# Editing a minibinder against a Bifidobacterium single-stranded DNA-binding protein

The target is a single-stranded DNA-binding protein from Bifidobacterium, possibly just one domain of it.

Target sequence: MTDSIQRLILIEGRLARAPEIDDATGTARLTIGVRTADGIETIICTARGASHLDNLARHHAQRRTPIMVRGHVGDGDEIHVETIALDLSHDPDEATP

Starting binder sequence: PPELEITLIGGNYDDYERVVYEMEIGNRYMRVIRTPRKKSVEYDVTVRDGDEWVTETLTVPKR

All structures and outcomes here are computed predictions about the interface, not measurements.

## Trial 1

The binder receives aspartate in place of Glu3 and valine in place of Tyr43. Glu3 only grazes target residues 4 to 6, while Tyr43, on the binder's fourth strand, hydrogen-bonds to target Glu12 and rests against Met68.

The calculation strongly disfavors the pair and finds no reliable complex. Valine has neither tyrosine's reach nor its hydroxyl, making it the likelier cause.

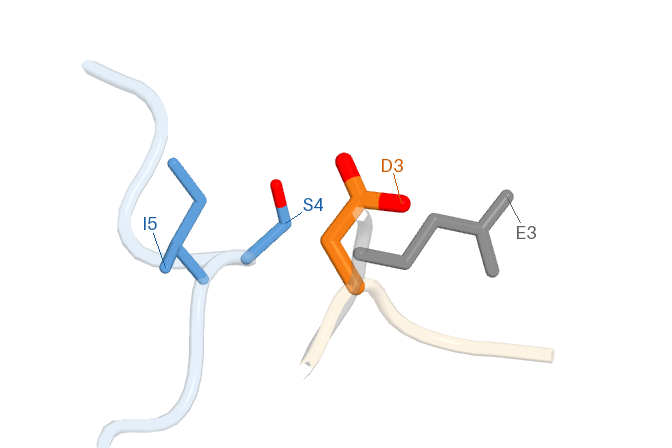
Aspartate in place of Glu3 near target Ser4 and Ile5, with the old side chain gray, the new one orange and target residues blue. These views use one predicted model apiece and draw its polar contacts as dashes; the discussion ignores those that don't recur across predictions.

## Trial 2

One binder loop takes glutamate in place of Gly10, tryptophan in place of Gly11 and histidine in place of Asn12. All three originals lightly brush target Glu12 and Arg35.

This variant scores far below the parent sequence, with no dependable pose. Replacing two flexible glycines with large residues may strain or crowd the loop.

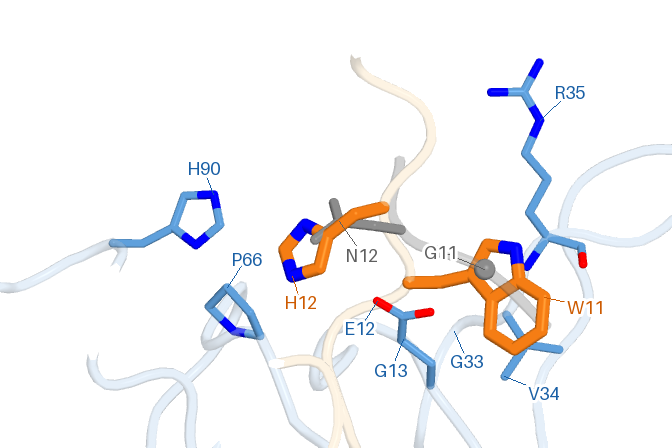
Tryptophan in place of Gly11 and histidine in place of Asn12, overlaid on the parent pose near target Glu12, Val34 and Arg35.

## Trial 3

The edits are asparagine in place of Asp14, arginine in place of Tyr21 and aspartate in place of Glu22. Binder Tyr21, on the second strand, hydrogen-bonds to target Glu12 and lies against Pro66, Ile67, Met68, Ala85 and Asp87. The other two make little contact.

The variant underperforms in silico. Arg21 retains only target Ala85, and binder Met30 loses target Met68 and Ala85. A flexible, charged chain probably covers this largely nonpolar patch less well than a ring.

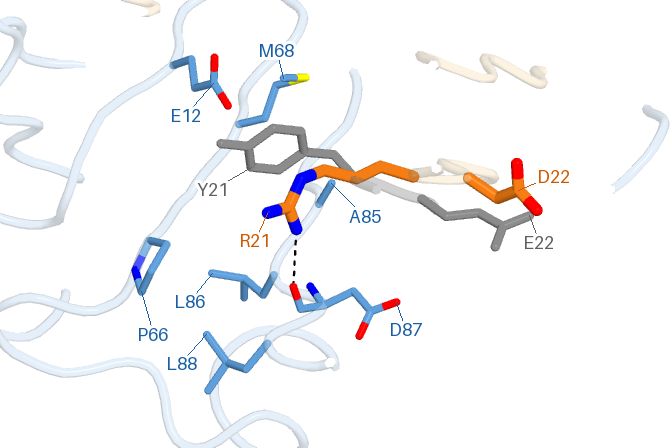
Arginine in place of Tyr21 and aspartate in place of Glu22, with target Glu12, Pro66, Met68 and Ala85.

## Trial 4

Tryptophan in place of Leu4 alters a first-strand contact with target Leu8, and asparagine in place of Tyr21 alters the residue spanning target Glu12, Met68 and Ala85.

Together they are predicted to be highly deleterious, leaving the pose uncertain. Asparagine is probably too small and polar for the tyrosine's site, though the bulky tryptophan may contribute.

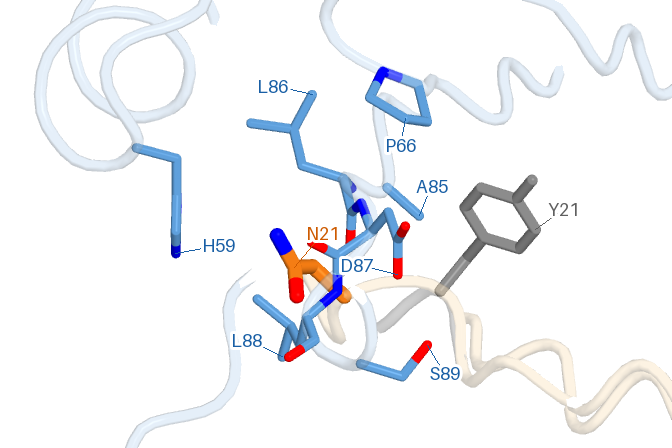
Asparagine in place of Tyr21, overlaid on the parent pose near target Pro66, Ala85 and Asp87.

## Trial 5

Here the binder has leucine in place of Asn12, which skims target Glu12 and Arg35, and asparagine in place of Tyr43, which contacts target Glu12 and Met68.

The result falls far below the parent sequence, without a trustworthy complex. Asparagine can hydrogen-bond, but is likely too short to do the tyrosine's job.

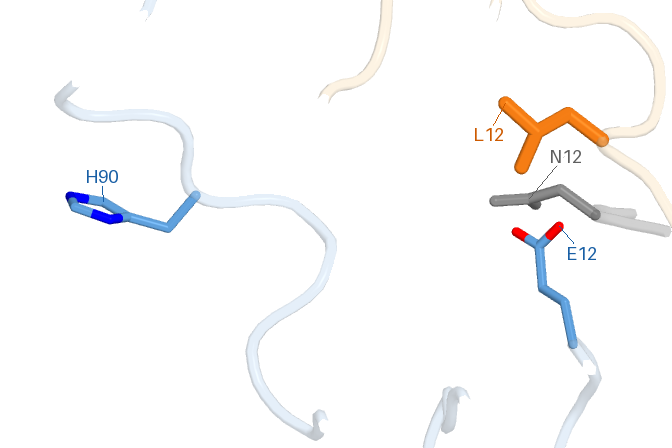
Leucine in place of Asn12, with target Glu12 and His90.

## Trial 6

This trial puts arginine in place of Leu8, phenylalanine in place of Asp14 and lysine in place of Met30. Binder Leu8 touches target Leu10, and Asp14 has no stable partner. Met30, on the third strand, lies against target Met68, Arg70, Thr83 and Ala85.

The set is heavily disfavored, and no convincing pose emerges. Two nonpolar contact residues become positively charged, which plausibly suits neither the hydrophobic surface nor nearby target Arg70.

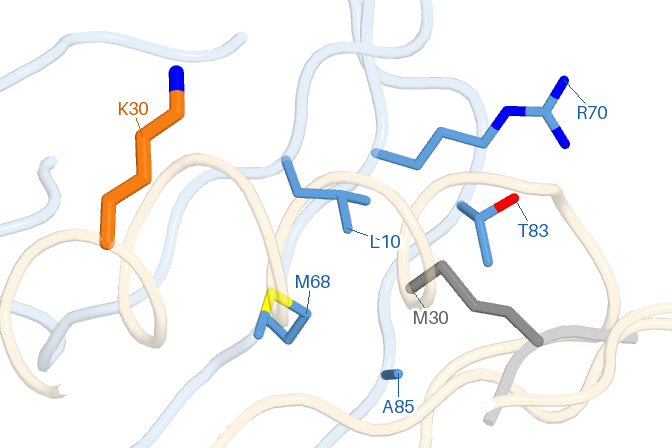
Lysine in place of Met30, overlaid on the parent pose near target Leu10, Met68 and Arg70.

## Trial 7

Two binder side chains shrink, with valine in place of Ile25, which touches target Asn55, and serine in place of Val47, which touches target Arg70.

The variant underperforms badly in silico and has no settled pose. Serine may weaken the fourth strand, which valine suits better, but the two edits cannot be separated.

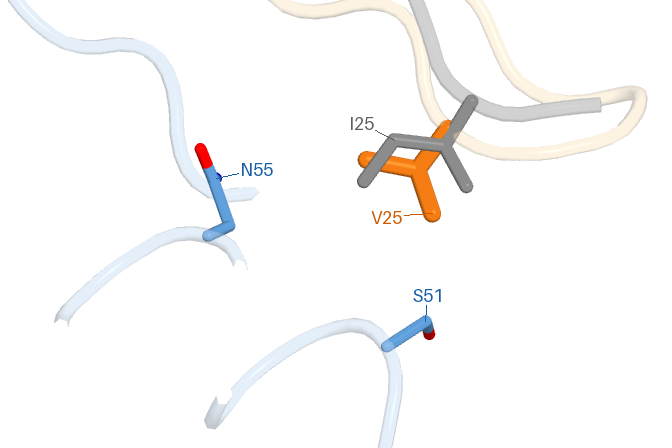
Valine in place of Ile25, with target Ser51 and Asn55.

## Trial 8

The binder takes leucine in place of Ile9, threonine in place of Ile25 and arginine in place of Tyr43. Ile9 forms backbone hydrogen bonds with target Leu10 and Glu12 and touches Ile11 and Ile43. Binder Ile25 meets target Asn55, and Tyr43 meets target Glu12 and Met68.

A large predicted loss follows, with no reliable placement. Arginine could in principle pair with target Glu12, so the tyrosine's ring may matter as much as its hydrogen bond.

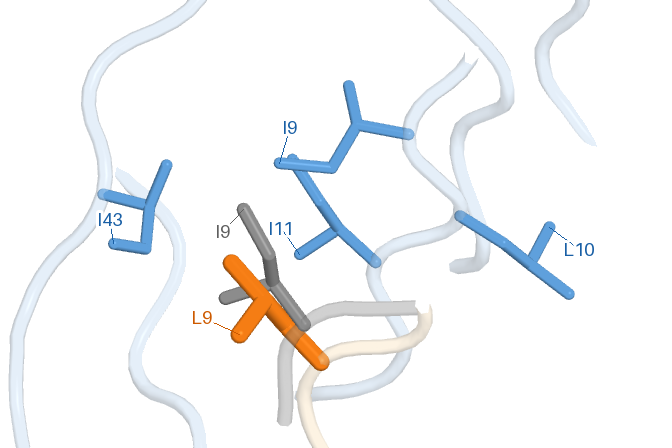
Leucine in place of Ile9, with target Ile9, Leu10, Ile11 and Ile43.

## Trial 9

The edits are tyrosine in place of Ile6, threonine in place of Asn12 and aspartate in place of Met30. Ile6 rests on target Leu8 and Leu10, Asn12 is peripheral, and Met30 covers target Met68 and its neighbors.

The calculation strongly disfavors them and cannot place the binder confidently. Both charges have now fared poorly at binder position 30, suggesting a nonpolar preference, although neither is tested alone.

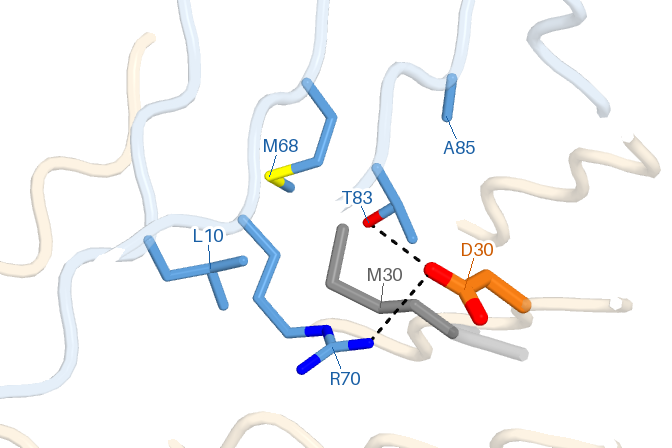
Aspartate in place of Met30, with target Leu10, Met68, Arg70, Thr83 and Ala85.

## Trial 10

Proline in place of Gly11 changes a loop residue that skims target Glu12 and Arg35. Arginine in place of Val19 changes a second-strand residue touching target Asp87 and His90.

The pair outperforms the parent sequence in silico and is carried forward. Arg19 forms a salt bridge with target Asp87, though it also approaches the like-charged Arg14. Pro11 still makes only light contact. The bridge, a stiffer loop or both could explain the gain.

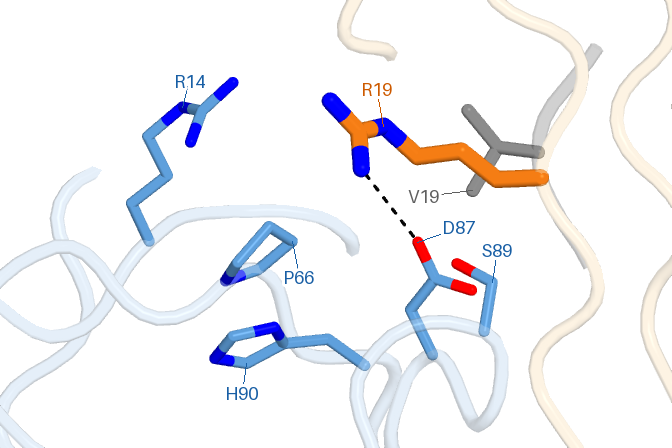
Arginine in place of Val19, with target Arg14, Pro66, Asp87 and His90.

## Trial 11

The binder receives proline in place of Asp14, valine in place of Arg19 and aspartate in place of Glu22. In the new parent sequence, Asp14 and Arg19 form salt bridges with target Arg35 and Asp87, respectively, and Glu22 pairs its backbone with target Leu86.

This combination scores below the parent sequence. Both bridges and the backbone pairing disappear, and their combined loss probably accounts for the decline.

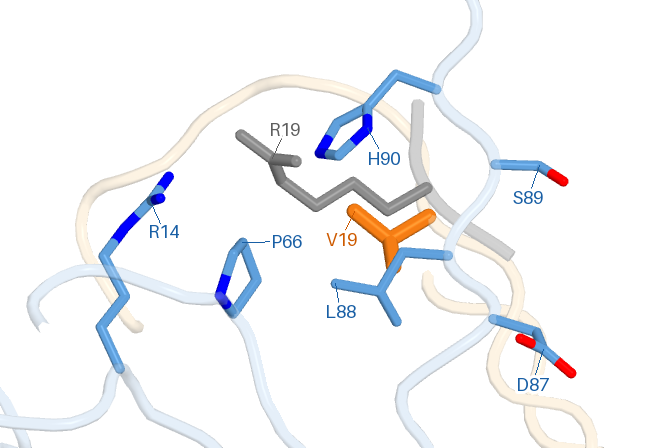
Valine in place of Arg19, with target Arg14, Asp87, Ser89 and His90.

## Trial 12

Valine in place of Arg19, the partner of target Asp87, now comes with glutamate in place of Val20, which grazes target Leu86, Asp87 and Leu88.

The edits are predicted to be severely deleterious, with no dependable complex. Removing a positive charge and adding a negative one near target Asp87 may turn attraction into repulsion.

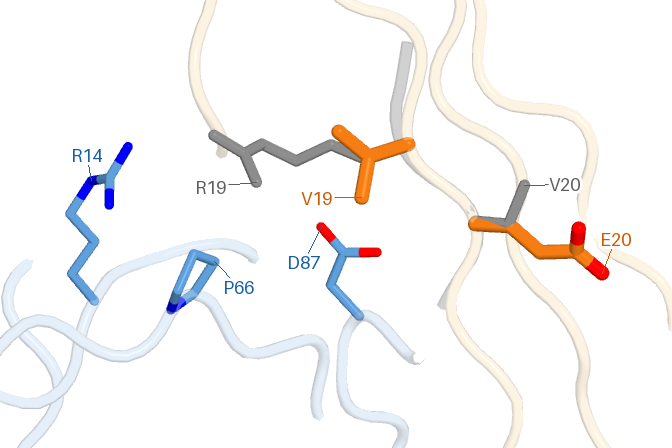
Valine in place of Arg19 and glutamate in place of Val20, overlaid on the parent pose near target Arg14, Pro66 and Asp87.

## Trial 13

This variant has lysine in place of Glu5, methionine in place of Ile6 and tryptophan in place of Met23. Glu5 pairs its backbone with target Gln6 and Leu8 and touches Arg7. Binder Ile6 meets target Leu10, and Met23 lies along target Thr83, Ile84 and Ala85.

It scores far below the parent sequence, and its pose is unresolved. Lysine may repel target Arg7, and tryptophan may be too bulky for the methionine's space.

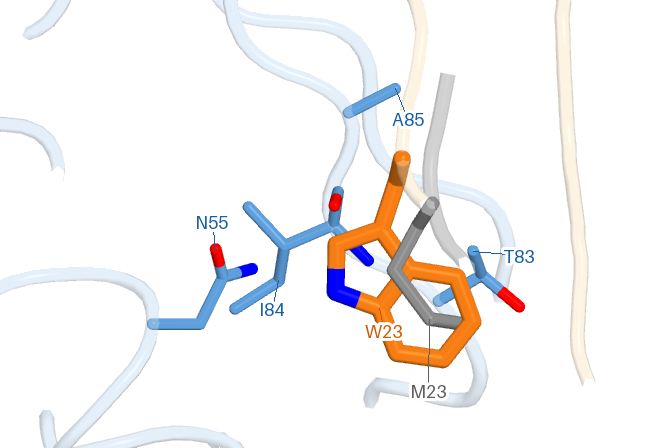
Tryptophan in place of Met23, with target Asn55, Thr83, Ile84 and Ala85.

## Trial 14

The edits are leucine in place of Ile9, alanine in place of Ile25 and serine in place of Glu52. Ile9 pairs with target Leu10 and Glu12, while binder Ile25 and Glu52 touch target Ser51 and Ser4, respectively.

The calculation disfavors the variant by a wide margin. Leu9 touches target Ile9 and Ile11 and keeps the backbone bond to Leu10, but not to Glu12. Ala25 and Ser52 have no lasting contacts. These modest losses do not readily explain so large a drop.

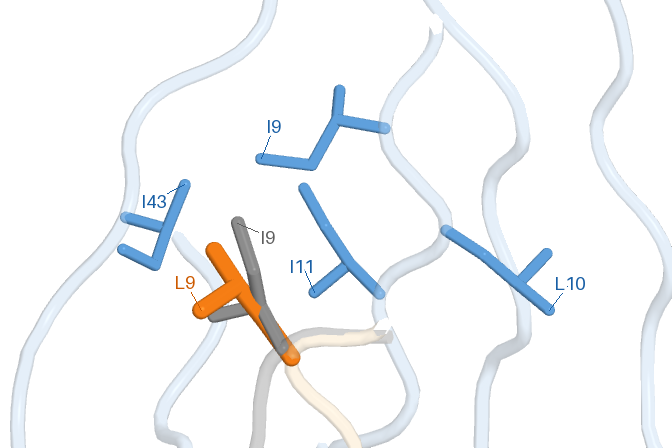
Leucine in place of Ile9, beside target Ile9, Leu10, Ile11 and Ile43.

## Trial 15

The binder takes asparagine in place of Glu5, isoleucine in place of Tyr21 and glycine in place of Val45. Glu5 lies along target residues 6 to 8, Tyr21 spans target Glu12, Met68 and Ala85, and Val45 touches target Leu10.

In silico the set underperforms sharply, giving no credible pose. Isoleucine is nonpolar but lacks the ring and hydroxyl, and glycine probably both removes packing and loosens its strand.

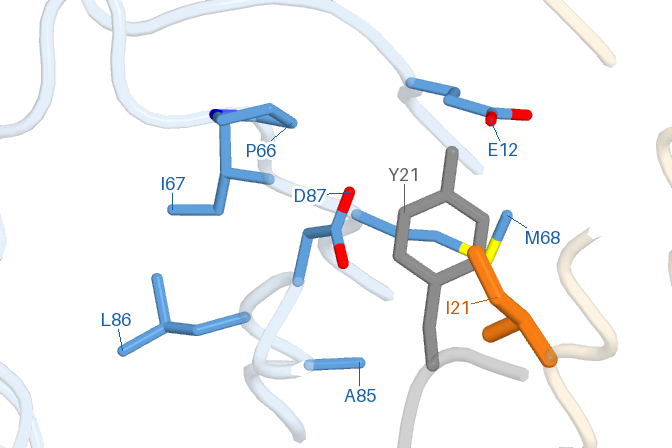
Isoleucine in place of Tyr21, with target Glu12, Pro66, Met68 and Ala85.

## Trial 16

This trial puts valine in place of Glu3, aspartate in place of Asn12 and glutamate in place of Asp49. Glu3 brushes target Gln6, Asn12 has a backbone hydrogen bond to target Glu12, and Asp49 forms a salt bridge with target Arg70.

The three are predicted to be beneficial and join the parent sequence. Asp12 touches target Thr36 and hydrogen-bonds to the backbone of Ala37. Glu49 keeps the bridge, and Val3 remains marginal. Better loop anchoring is one possible reason, as is valine's preference for strands.

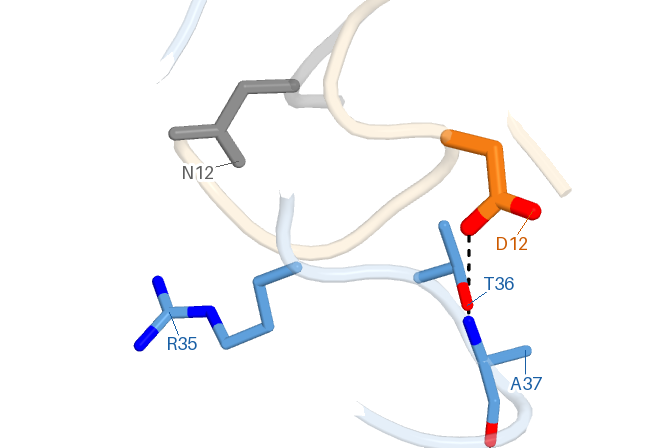
Aspartate in place of Asn12, with the earlier binder overlaid on the new pose, near target Arg35, Thr36 and Ala37.

## Trial 17

The edits are leucine in place of Ile9, lysine in place of Glu22 and arginine in place of Lys62. Ile9 pairs with target Leu10 and Glu12 and touches Ile11 and Ile43. Binder Glu22 pairs with target Leu86, and Lys62 has no stable contact.

The outcome is predicted to be about neutral, so the parent sequence stays. Leu9 keeps both backbone bonds but loses target Ile43. Lys22 keeps its pairing, touches target Leu88 and hydrogen-bonds to the backbone of Glu94. Gains and losses may cancel.

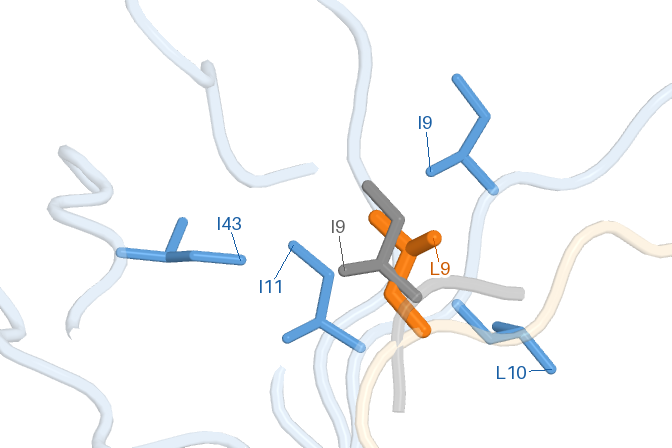
Leucine in place of Ile9, among target Ile9, Leu10, Ile11 and Ile43.

## Trial 18

Lysine in place of Glu22 comes with serine in place of Ile25 and lysine in place of Glu56. Glu22 pairs with target Leu86, Ile25 touches target Ser51, His52, Asn55 and Ile84, and binder Glu56 has no steady partner.

The calculation favors this set, and it becomes the parent sequence. Lys22 again reaches target Leu88 and Glu94, while Ser25 and Lys56 make no lasting contact. Binder Asp12 and Asp15 gain salt bridges with target Arg35 and Arg14, respectively. These may help, since Lys22 made the same contacts in trial 17 without a net gain.

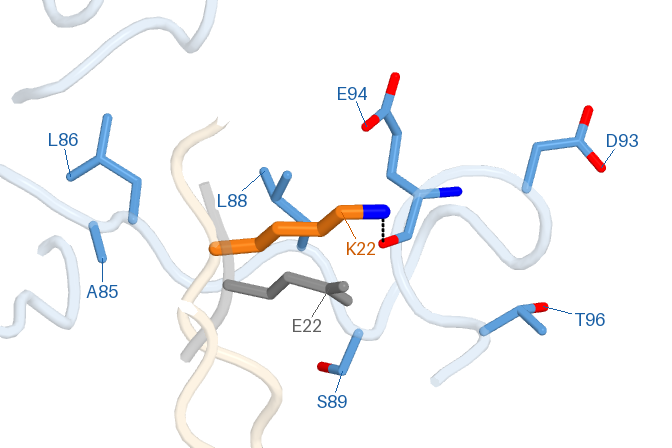
Lysine in place of Glu22, with target Leu86, Leu88 and Glu94.

## Trial 19

The binder receives phenylalanine in place of Ile33, which has no stable target contact, and asparagine in place of Tyr43, which contacts target Glu12 and Met68.

The pair scores far below the parent sequence and yields no reliable complex. As in trial 5, losing the tyrosine is the likelier cause.

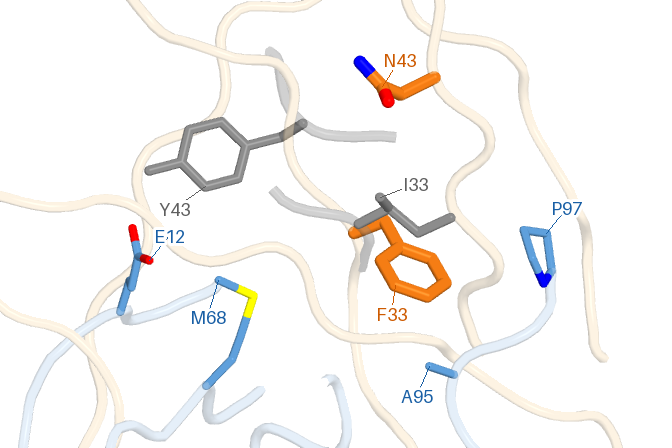
Asparagine in place of Tyr43 and phenylalanine in place of Ile33, overlaid on the parent pose near target Glu12, Met68, Ala95 and Pro97.

## The resulting design

The best design comes from trial 18 and combines the edits of trials 10, 16 and 18. It scores far above the starting binder, with a confidently predicted interface.

Final binder sequence: PPVLEITLIGPDYDDYERRVYKMESGNRYMRVIRTPRKKSVEYDVTVREGDEWVTKTLTVPKR

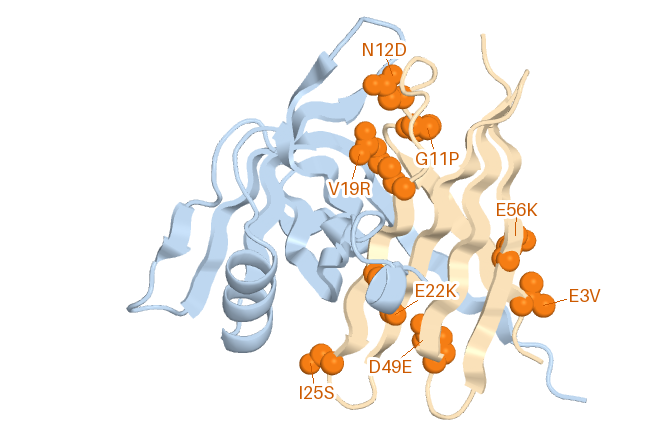
The whole final complex, with the target pale blue, the binder pale orange and side chains that differ from the start as orange spheres.

## What the predictions favor

The modelled interface rests on two stretches of backbone pairing: binder residues 3 to 9 with target Gln6 to Glu12, and binder residues 20 and 22 with target Leu88 and Leu86. Nonpolar side chains at binder positions 4, 6, 8, 23, 30, 32, 45 and 47 cover target Leu8, Leu10, Met68 and residues 83 to 85.

The predictions favor tyrosine at binder positions 21 and 43, each hydrogen-bonding to target Glu12 and packing against Met68. Every variant replacing either scores lower, though always with other edits present.

Around this core, complementary charges are favored: binder Arg19 for target Asp87, Arg34 for Glu12, aspartates at 12 and 14 for Arg35, Asp15 for Arg14, Glu5 for Arg7 and Glu49 for Arg70. Binder position 11 accepts proline, and position 25 can do without a large side chain.

The calculations argue against losing either tyrosine and, less firmly, against a charge at binder position 8 or 30, an acid at 20, or tryptophan at 4, 11 or 23.